Mutating a minibinder against a DUF3718 domain-containing protein

The target was a DUF3718 domain-containing protein: MRTFVAIAVAATAAVMTAAPSYAAGWEIRGLLNSTSTADCISRAYRILNNYSRVYSVGELQRGSIGVYAYQTDHPERDVTIQCTAVDTGGQALLIVHDTRNDTDIAATAERIVQYWDANAGK

The starting binder, and first template, was: MSTLEEQAETLIEILKKLPPNVIAIIIEGIVEIMKDPEEAKELVKEAIKKSESIAKALKKYYEKNGSTLEKILEEA

This is the structural model for those sequences.
């Protein structure tokens, strides 16, 4: 393992939000708040279900603190929207993971943000 | 360096810049979407090892809430 990679990890973290080949395999986005954690989970499930009607989603599961969309856009790409309580409602955090380093996971994240912002399926 | 190690290092650098409650929730979500529990455990162990702020955030969250991270944190 090269020492440049260790130094670049800090710079790569800053660049990962913009880099075209996302070698890190992670994309993390803040989503607009919902009125509650229950609403956040309900909205996450609804928008990801609607996403699955246009794009590929292998499995969609509702959990107690979030919603999980496995095999989204690719068999190696998984998505979750996590919900947590804040004073003004439910905070939503989008996580996209791909086990492959050199893929455009930002495209998946950007589309899901668009579905969230449009409140798709409402 | 393996793909997992590279992804873990990048993730750690993102997380250490975030508020503690956000860190814990993201790691909880990551552990759930990584269907290989041994890879998830190793990622969390690396995060704890490399960042005191992450370690503190996870310990505080676990003590307050209990979580799927409980066993991983006990091993760290």
């Amino acid at each position: 393992m090269r020492t440049f990679v260790a130094i670049a990890v800090a710079a790569t973290a800053a660049v990962m939000t913009a880099a075209p080949s996302y070698a890190a395999g992670w994309e993390i986005r803040g989503l607009l708040n919902s009125t509650s954690t229950a609403d956040c989970i309900s909205r996450a499930y609804r928008i990801l279900n609607n996403y699955s009607r246009v794009y590929s989603v292998g499995e969609l599961q509702r959990g107690s603190i979030g919603v999980y969309a496995y095999q989204t856009d690719h068999p190696e790409r998984d998505v979750t929207i996590q919900c947590t309580a804040v004073d003004t409602g439910g905070q939503a955090l989008l996580i996209v993971h791909d086990t492959r380093n050199d893929t455009d996971i930002a495209a998946t994240a950007e589309r899901i943000v668009q579905y969230w912002d449009a409140n798709a399926g409402k | 360096m393996s793909t997992l190690e590279e992804q873990a290092e990048t993730l750690i650098e993102i997380l250490k810049k975030l508020p503690p409650n956000v860190i814990a929730i993201i790691i909880e979500g990551i552990v759930e979407i990584m269907k290989d529990p041994e890879e998830a455990k190793e990622l969390v162990k690396e995060a704890i090892k490399k960042s005191e702020s992450i370690a503190k955030a996870l310990k505080k969250y676990y003590e307050k809430n209990g979580s799927t991270l409980e066993k991983i944190l006990e091993e760290a």

Every structure and binding effect described here was predicted by computation, and none was measured.

1. With binder Ala24 to Gly included, the design was predicted to outbind the template by a wide margin. Neither residue at this helix 2 position made steady contact with the target, but the neighbouring Ile25 gained a backbone hydrogen bond to target Gln82. Glycine usually costs a helix some stability, yet here removing the methyl group may have let the helix settle better against the target's strands. The variant became the template.

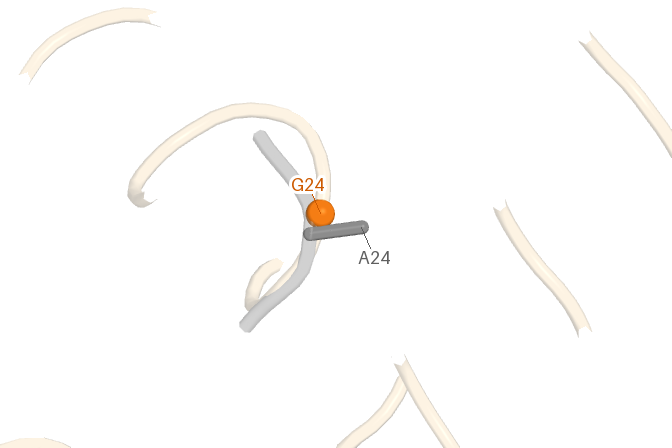
Binder Ala24 to Gly, with the old side chain gray and the new orange; target residues, blue in close-ups, are too distant to appear here. Only one of the repeated predictions is pictured each time, with dashes for its possible hydrogen bonds; the text follows the consensus of the predictions, so the two can differ.

2. The Met1 to Ser variant was essentially no different from the template in predicted binding. Methionine, in the binder's opening loop, had no steady partner, and serine only grazed target Arg100 and Asn101. A residue so loosely engaged probably had little to contribute, whether hydrophobic or polar. The template was kept.

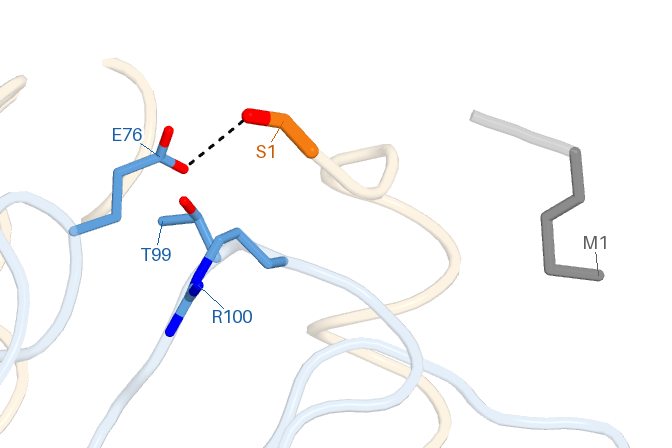
Binder Met1 to Ser, with target Glu76, Thr99 and Arg100.

3. The computed affinity of the Ser2 to Pro variant came out far behind the template's. Serine had made no lasting contact from the opening loop, whereas proline rested against target Asn101. Meanwhile binder Glu6 lost its hydrogen bond to that asparagine, and binder Gln7 lost its packing against target Ala24 and Gly25. The rigid ring may have displaced the start of helix 1 from more useful contacts. The mutation was dropped.

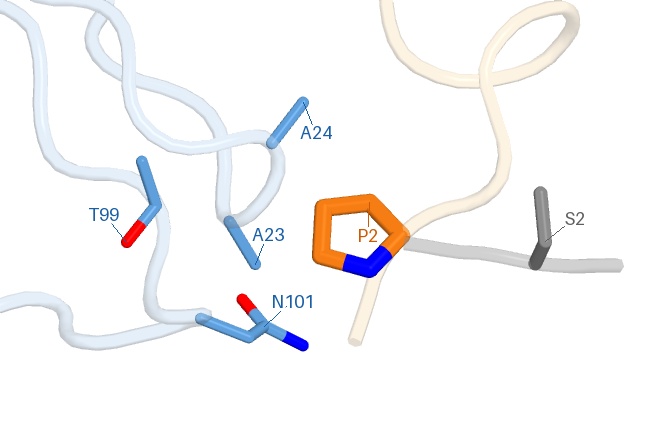
Binder Ser2 to Pro, with target Ala23, Ala24, Thr99 and Asn101.

4. For Glu32 to Asp, the predicted verdict was strongly detrimental relative to the template. The glutamate in binder helix 2 had lain against target Tyr68, and aspartate kept that contact and added a hydrogen bond to it. The contacts alone therefore did not explain the loss. Aspartate has the same charge but is shorter and less suited to a helix, which may have outweighed the new bond. Glu32 stayed.

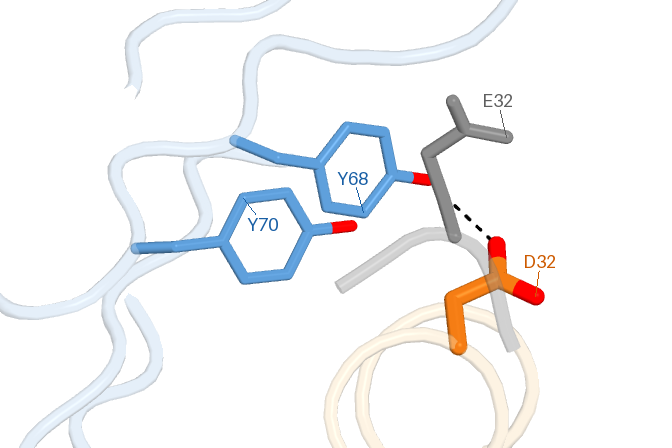
Binder Glu32 to Asp, with target Tyr68 and Tyr70.

5. After Ile25 to Thr, Lys35 to Asp and Pro37 to Lys, the binder was predicted to hold the target more tightly than the template did. In helix 2, Thr25 kept isoleucine's packing against target Ile65 and Thr84 and the backbone bond to Gln82. It gave up packing against Gln82 but gained a hydrogen bond to Thr84. Threonine is branched like isoleucine and carries a hydroxyl, which plausibly suited this partly polar patch.

Binder Lys35, in a loop, had only brushed target Asp78, and Asp35 now put a like charge near it, normally a drawback. Position 37 in helix 3 had no steady contact before or after. Elsewhere, binder Asn21 gained a hydrogen bond to target Gln91, binder Val22 gained packing against target Thr84 and Gln91, and binder Ile26 left target Ile28. No single mutation could be credited, and all three joined Gly24 in the new template.

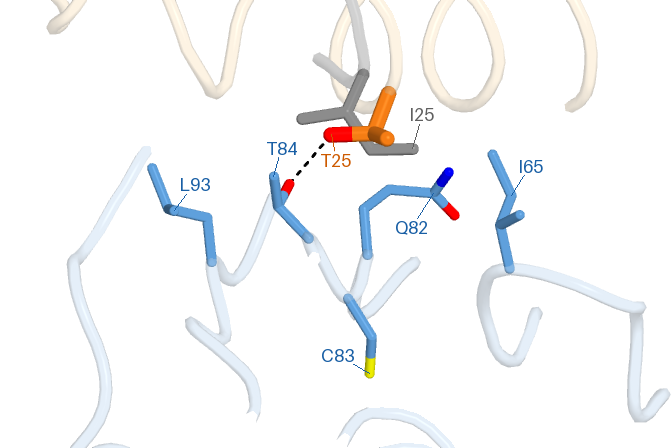
Binder Ile25 to Thr, with target Ile65, Gln82, Cys83, Thr84 and Leu93.

6. Against the target, the variant with Leu11 to Ile, Glu32 to Asp and Ile33 to Leu was predicted to perform far worse than the template. Position 11 in helix 1 still touched target Trp26, and Asp32 again bonded to target Tyr68. Late in helix 2, Leu33 exchanged target Tyr70 for Val79 and Ile95. Binder Gln7 gained packing and a hydrogen bond with target Trp26 but lost Gly25 and His97, and the Glu6 bond to target Asn101 disappeared. Asp32 was already suspect from round 4, but the effects could not be separated. None of the mutations was kept.

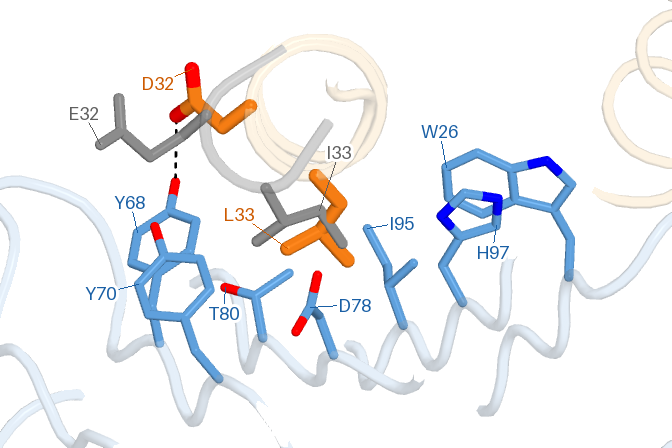
Binder Ile33 to Leu and Glu32 to Asp, with target residues including Trp26, Tyr68, Tyr70 and Ile95.

7. With Met1 to Ser, Ile27 to Val and Ile33 to Leu included, the binder was expected to underperform the template badly. Neither position 1 nor position 27 in helix 2 engaged the target steadily, before or after. Leu33 lost the aromatic target residues Trp26 and Tyr68 and picked up Val79. In helix 1, Glu6 parted from target Asn101, and Gln7 from target Gly25 and His97. Leu33 was the likeliest cause, although Val27 might have altered the binder's own packing. The template stood.

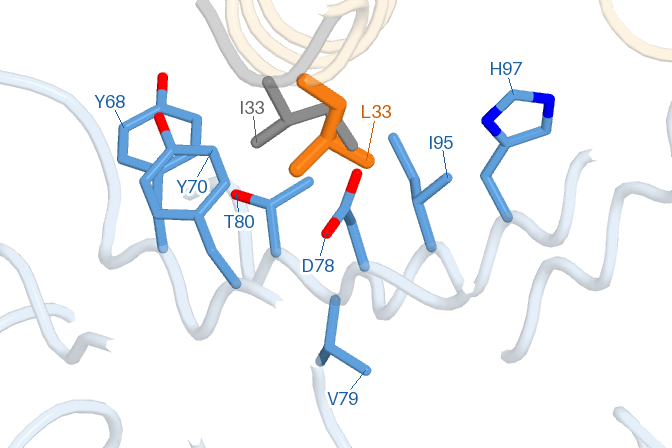
Binder Ile33 to Leu, with target residues including Tyr68, Tyr70, Asp78, Val79 and Thr80.

8. The Gln7 to Ile variant was modelled as a far weaker binder than the template. From helix 1, glutamine had packed against target Ala24, Gly25 and Thr99, and formed hydrogen bonds to His97, Asn101 and the backbone of Asp98 and Thr99. Isoleucine merely skimmed target Ala23 and Trp26, and binder Glu6, Thr10 and Asn21 also lost contacts. An amide both donates and accepts hydrogen bonds, while a hydrocarbon side chain does neither, so the mutation probably removed a polar anchor. Gln7 was retained.

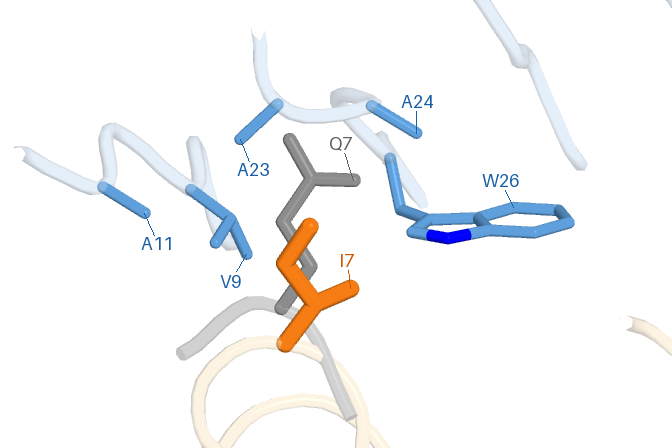
Binder Gln7 to Ile, with target residues including Ala23, Ala24 and Trp26.

9. The predicted affinity of the Met1 to Ser variant, now made on the round 5 template, came out about even with it. Neither side chain held a steady target contact. As in round 2, the binder's first residue appeared to lie outside the working interface, and methionine stayed.

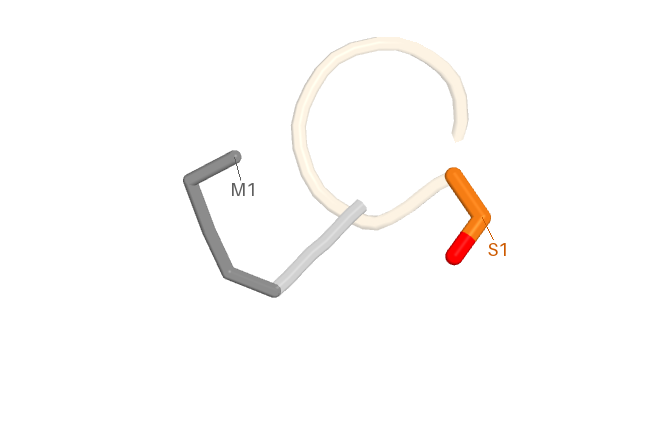
Binder Met1 to Ser, with no target residue near enough to be drawn.

10. For Ile33 to Leu alone, the computed verdict was strongly detrimental. Leucine kept the template's contacts with target Tyr68, Tyr70, Asp78 and Thr80, but traded Trp26 for Val79. The binder shifted, separating its Glu6 from target Asn101 and its Gln7 from target Gly25 and His97. Leucine matches isoleucine in size but branches one carbon farther from the backbone, so shape seemed to matter here beyond hydrophobicity. This mutation could have accounted for much of the loss in rounds 6 and 7, and it was discarded.

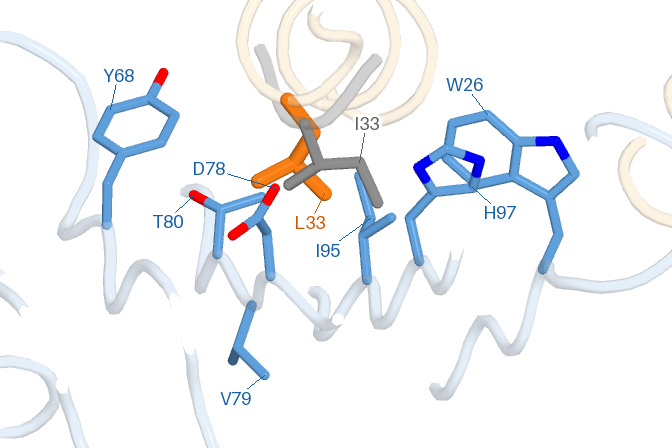
Binder Ile33 to Leu, with target residues including Trp26, Tyr68, Asp78, Val79 and Thr80.

11. After Ser2 to Pro, Ile30 to Ala and Thr68 to Ala, the modelled binder held the target far more loosely than the template did. Pro2 met target Ala23, Ala30 in helix 2 still touched target Trp26 despite its smaller size, and position 68 in helix 5 remained without a steady partner. The binder moved, with its Thr25 gaining packing against target Gln82 and Leu93 and its Ile26 against target Ile28, while its Glu6 and Gln7 lost hydrogen bonds. Pro2 had been costly alone in round 3, so the effect of either alanine remained unknown. The template was unchanged.

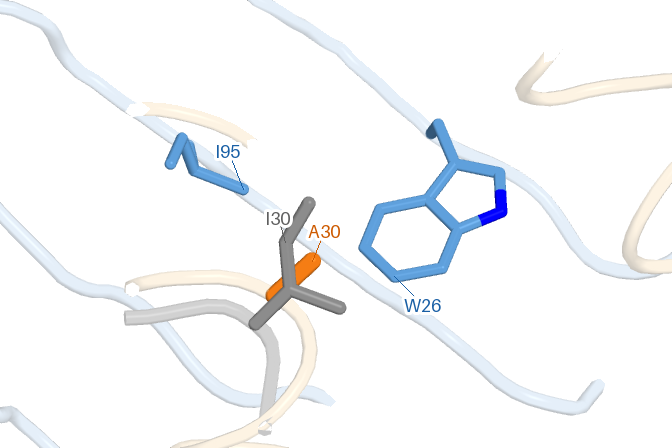
Binder Ile30 to Ala, with target Trp26 and Ile95.

12. The variant with Glu6 to Lys, Glu32 to Gln and Ile33 to Arg performed far worse than the template in the prediction. The original residues had supplied a hydrogen bond to target Asn101 and packing around target Trp26, Tyr68 and Tyr70. The variant could not be placed reliably, so its contacts were unknown. Reversing the charge at position 6 or putting a long charged side chain in place of Ile33 could each have been disruptive. All three mutations were dropped.

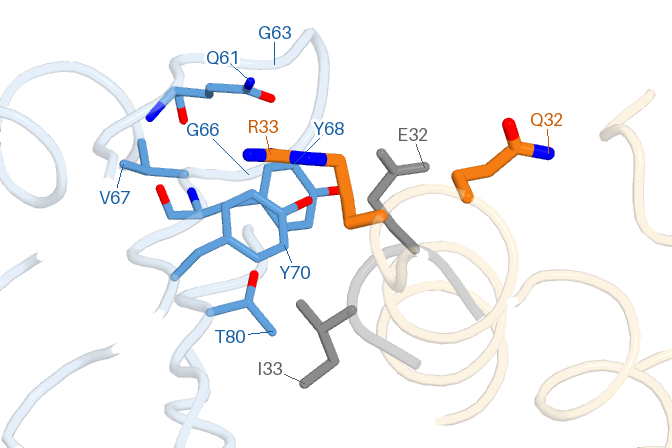
Binder Ile33 to Arg and Glu32 to Gln, overlaid on the template's pose, with target residues including Tyr68, Tyr70 and Thr80.

13. With Gln7 to Asn, Asn21 to Ser and Glu32 to Leu included, the binder was predicted to fall far short of the template. Asn7 made only glancing contact with target Ala24, Ser21 in helix 2 lost the bond to target Gln91, and Leu32 still lay against target Tyr68. The binder changed position, and its Glu6, Thr10 and Leu11 lost their partners. Asparagine keeps glutamine's amide on a shorter arm, suggesting that reach mattered at position 7, although this round did not isolate it. Nothing was carried forward.

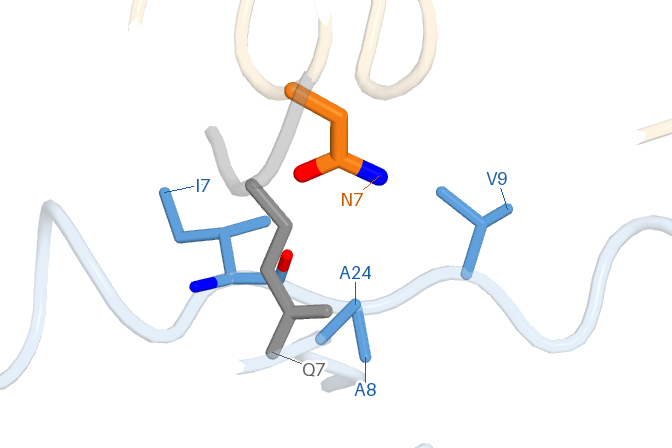
Binder Gln7 to Asn, with target Ile7, Ala8, Val9 and Ala24.

14. The variant with Val22 to Ile, Thr25 to Arg and Ile33 to Leu was predicted to be a much weaker binder than the template. Val22 in helix 2 had nestled against target Thr84, Gln91 and Leu93, and Thr25 had bonded to target Gln82 and Thr84. No dependable arrangement emerged for the variant. The larger side chains might have crowded that patch, but Leu33 alone had already caused a large predicted loss. The template remained.

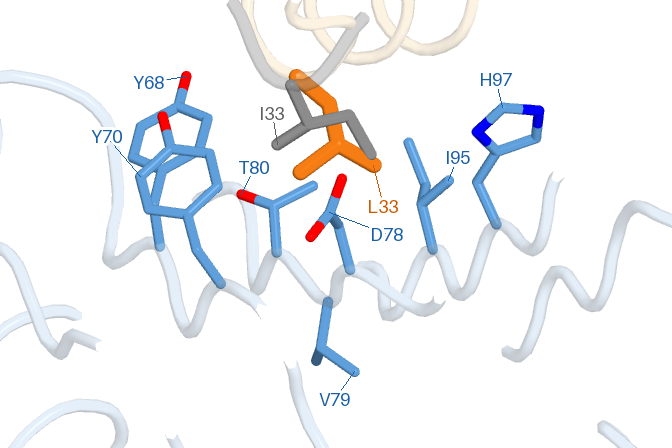
Binder Ile33 to Leu, with target residues including Tyr68, Tyr70, Asp78 and Thr80.

15. The computed affinity of the Leu18 to Phe variant came out behind the template's. Leucine, in the loop between binder helices 1 and 2, had lightly touched target Ile28 and Leu93. Phenylalanine packed against both and against Arg29. The binder shifted and its Thr25 and Ile26 gained packing, but its Glu6 lost target Asn101 and its Gln7 lost target Gly25 and His97. The bulky ring seemed to gain local contact at the expense of the helix 1 hydrogen bonds. Leu18 was kept.

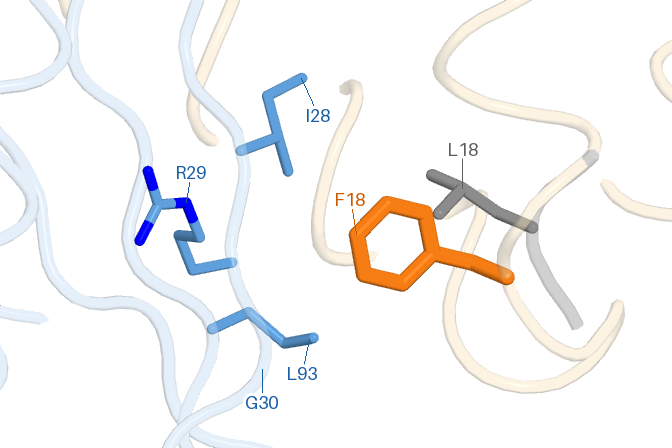
Binder Leu18 to Phe, with target Ile28, Arg29, Gly30 and Leu93.

16. For Val22 to Ile, Thr25 to Arg and Gly29 to Val, the predicted verdict was strongly detrimental relative to the template. As in round 14, the variant had no trustworthy placement, this time with Ile33 intact. Gly29 in helix 2 had been just within reach of target Tyr68, Thr80 and Gln82, where a valine might not fit. All three mutations added bulk to the same helix face, so crowding was plausible, though none could be singled out. They were not adopted.

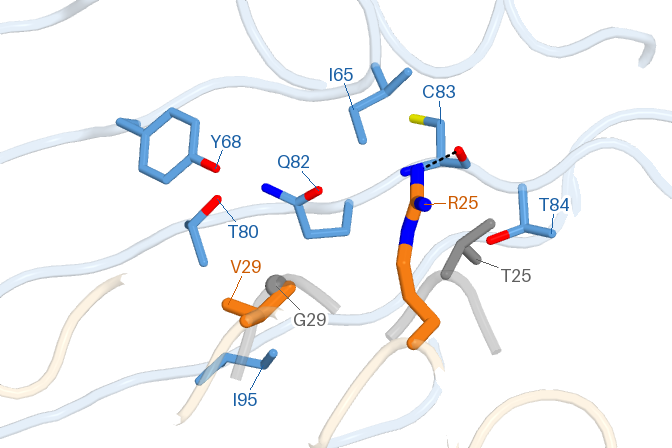
Binder Thr25 to Arg and Gly29 to Val, with target residues including Ile65, Tyr68, Thr80, Gln82 and Thr84.

17. After Leu11 to Ile, the binder was expected to hold the target more loosely than the template did. Both residues packed against target Trp26, but binder Glu6 again lost target Asn101, and binder Gln7 lost target Gly25 and His97. Moving the branch closer to the backbone may have nudged helix 1 away from its polar partners. Leu11 stayed.

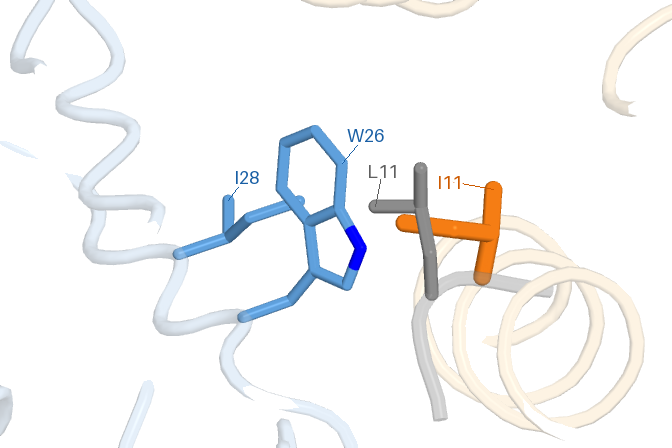
Binder Leu11 to Ile, with target Trp26 and Ile28.

The best design was the round 5 template, carrying Ala24 to Gly, Ile25 to Thr, Lys35 to Asp and Pro37 to Lys. It was predicted to bind far better than the starting binder, and its interface was modelled with confidence.

Its sequence was: MSTLEEQAETLIEILKKLPPNVIGTIIEGIVEIMDDKEEAKELVKEAIKKSESIAKALKKYYEKNGSTLEKILEEA

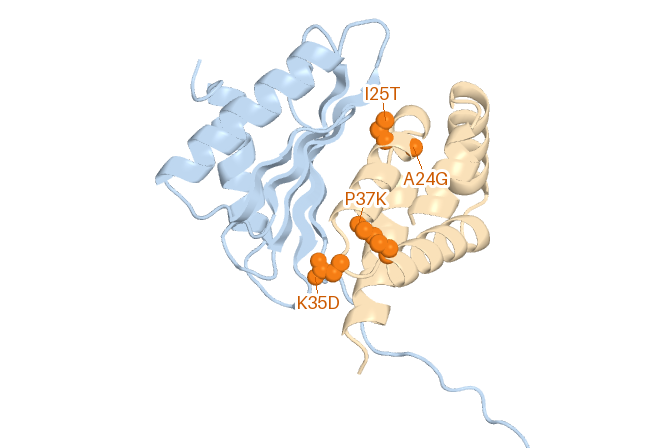
The final complex, with the target pale blue, the binder pale orange and the side chains that differ from the start as orange spheres.

The predictions favored a polar anchor on binder helix 1. Gln7 supplied a long amide side chain to target His97, Asp98, Thr99 and Asn101, supported by binder Glu6. Beside it, the binder's hydrophobic Leu11, Ile14, Ile30, Ile33 and Met34 gathered around target Trp26. Branching mattered, with leucine preferred at position 11 and isoleucine at 33.

Along binder helix 2, the predictions favored glycine over alanine at 24 and glutamate over aspartate at 32, against target Tyr68. The best design also placed compact side chains on the target's strands: Asn21 bonded to Gln91, Val22 lay against Leu93, and Thr25 bonded to Thr84. Support for these came only from combined mutations.

The predictions argued against proline at binder position 2, isoleucine at 7, phenylalanine at 18, and added bulk across 22, 25 and 29 together, while position 1 tolerated serine. Extra local packing generally failed to improve predicted binding when it came with the loss of helix 1 hydrogen bonds.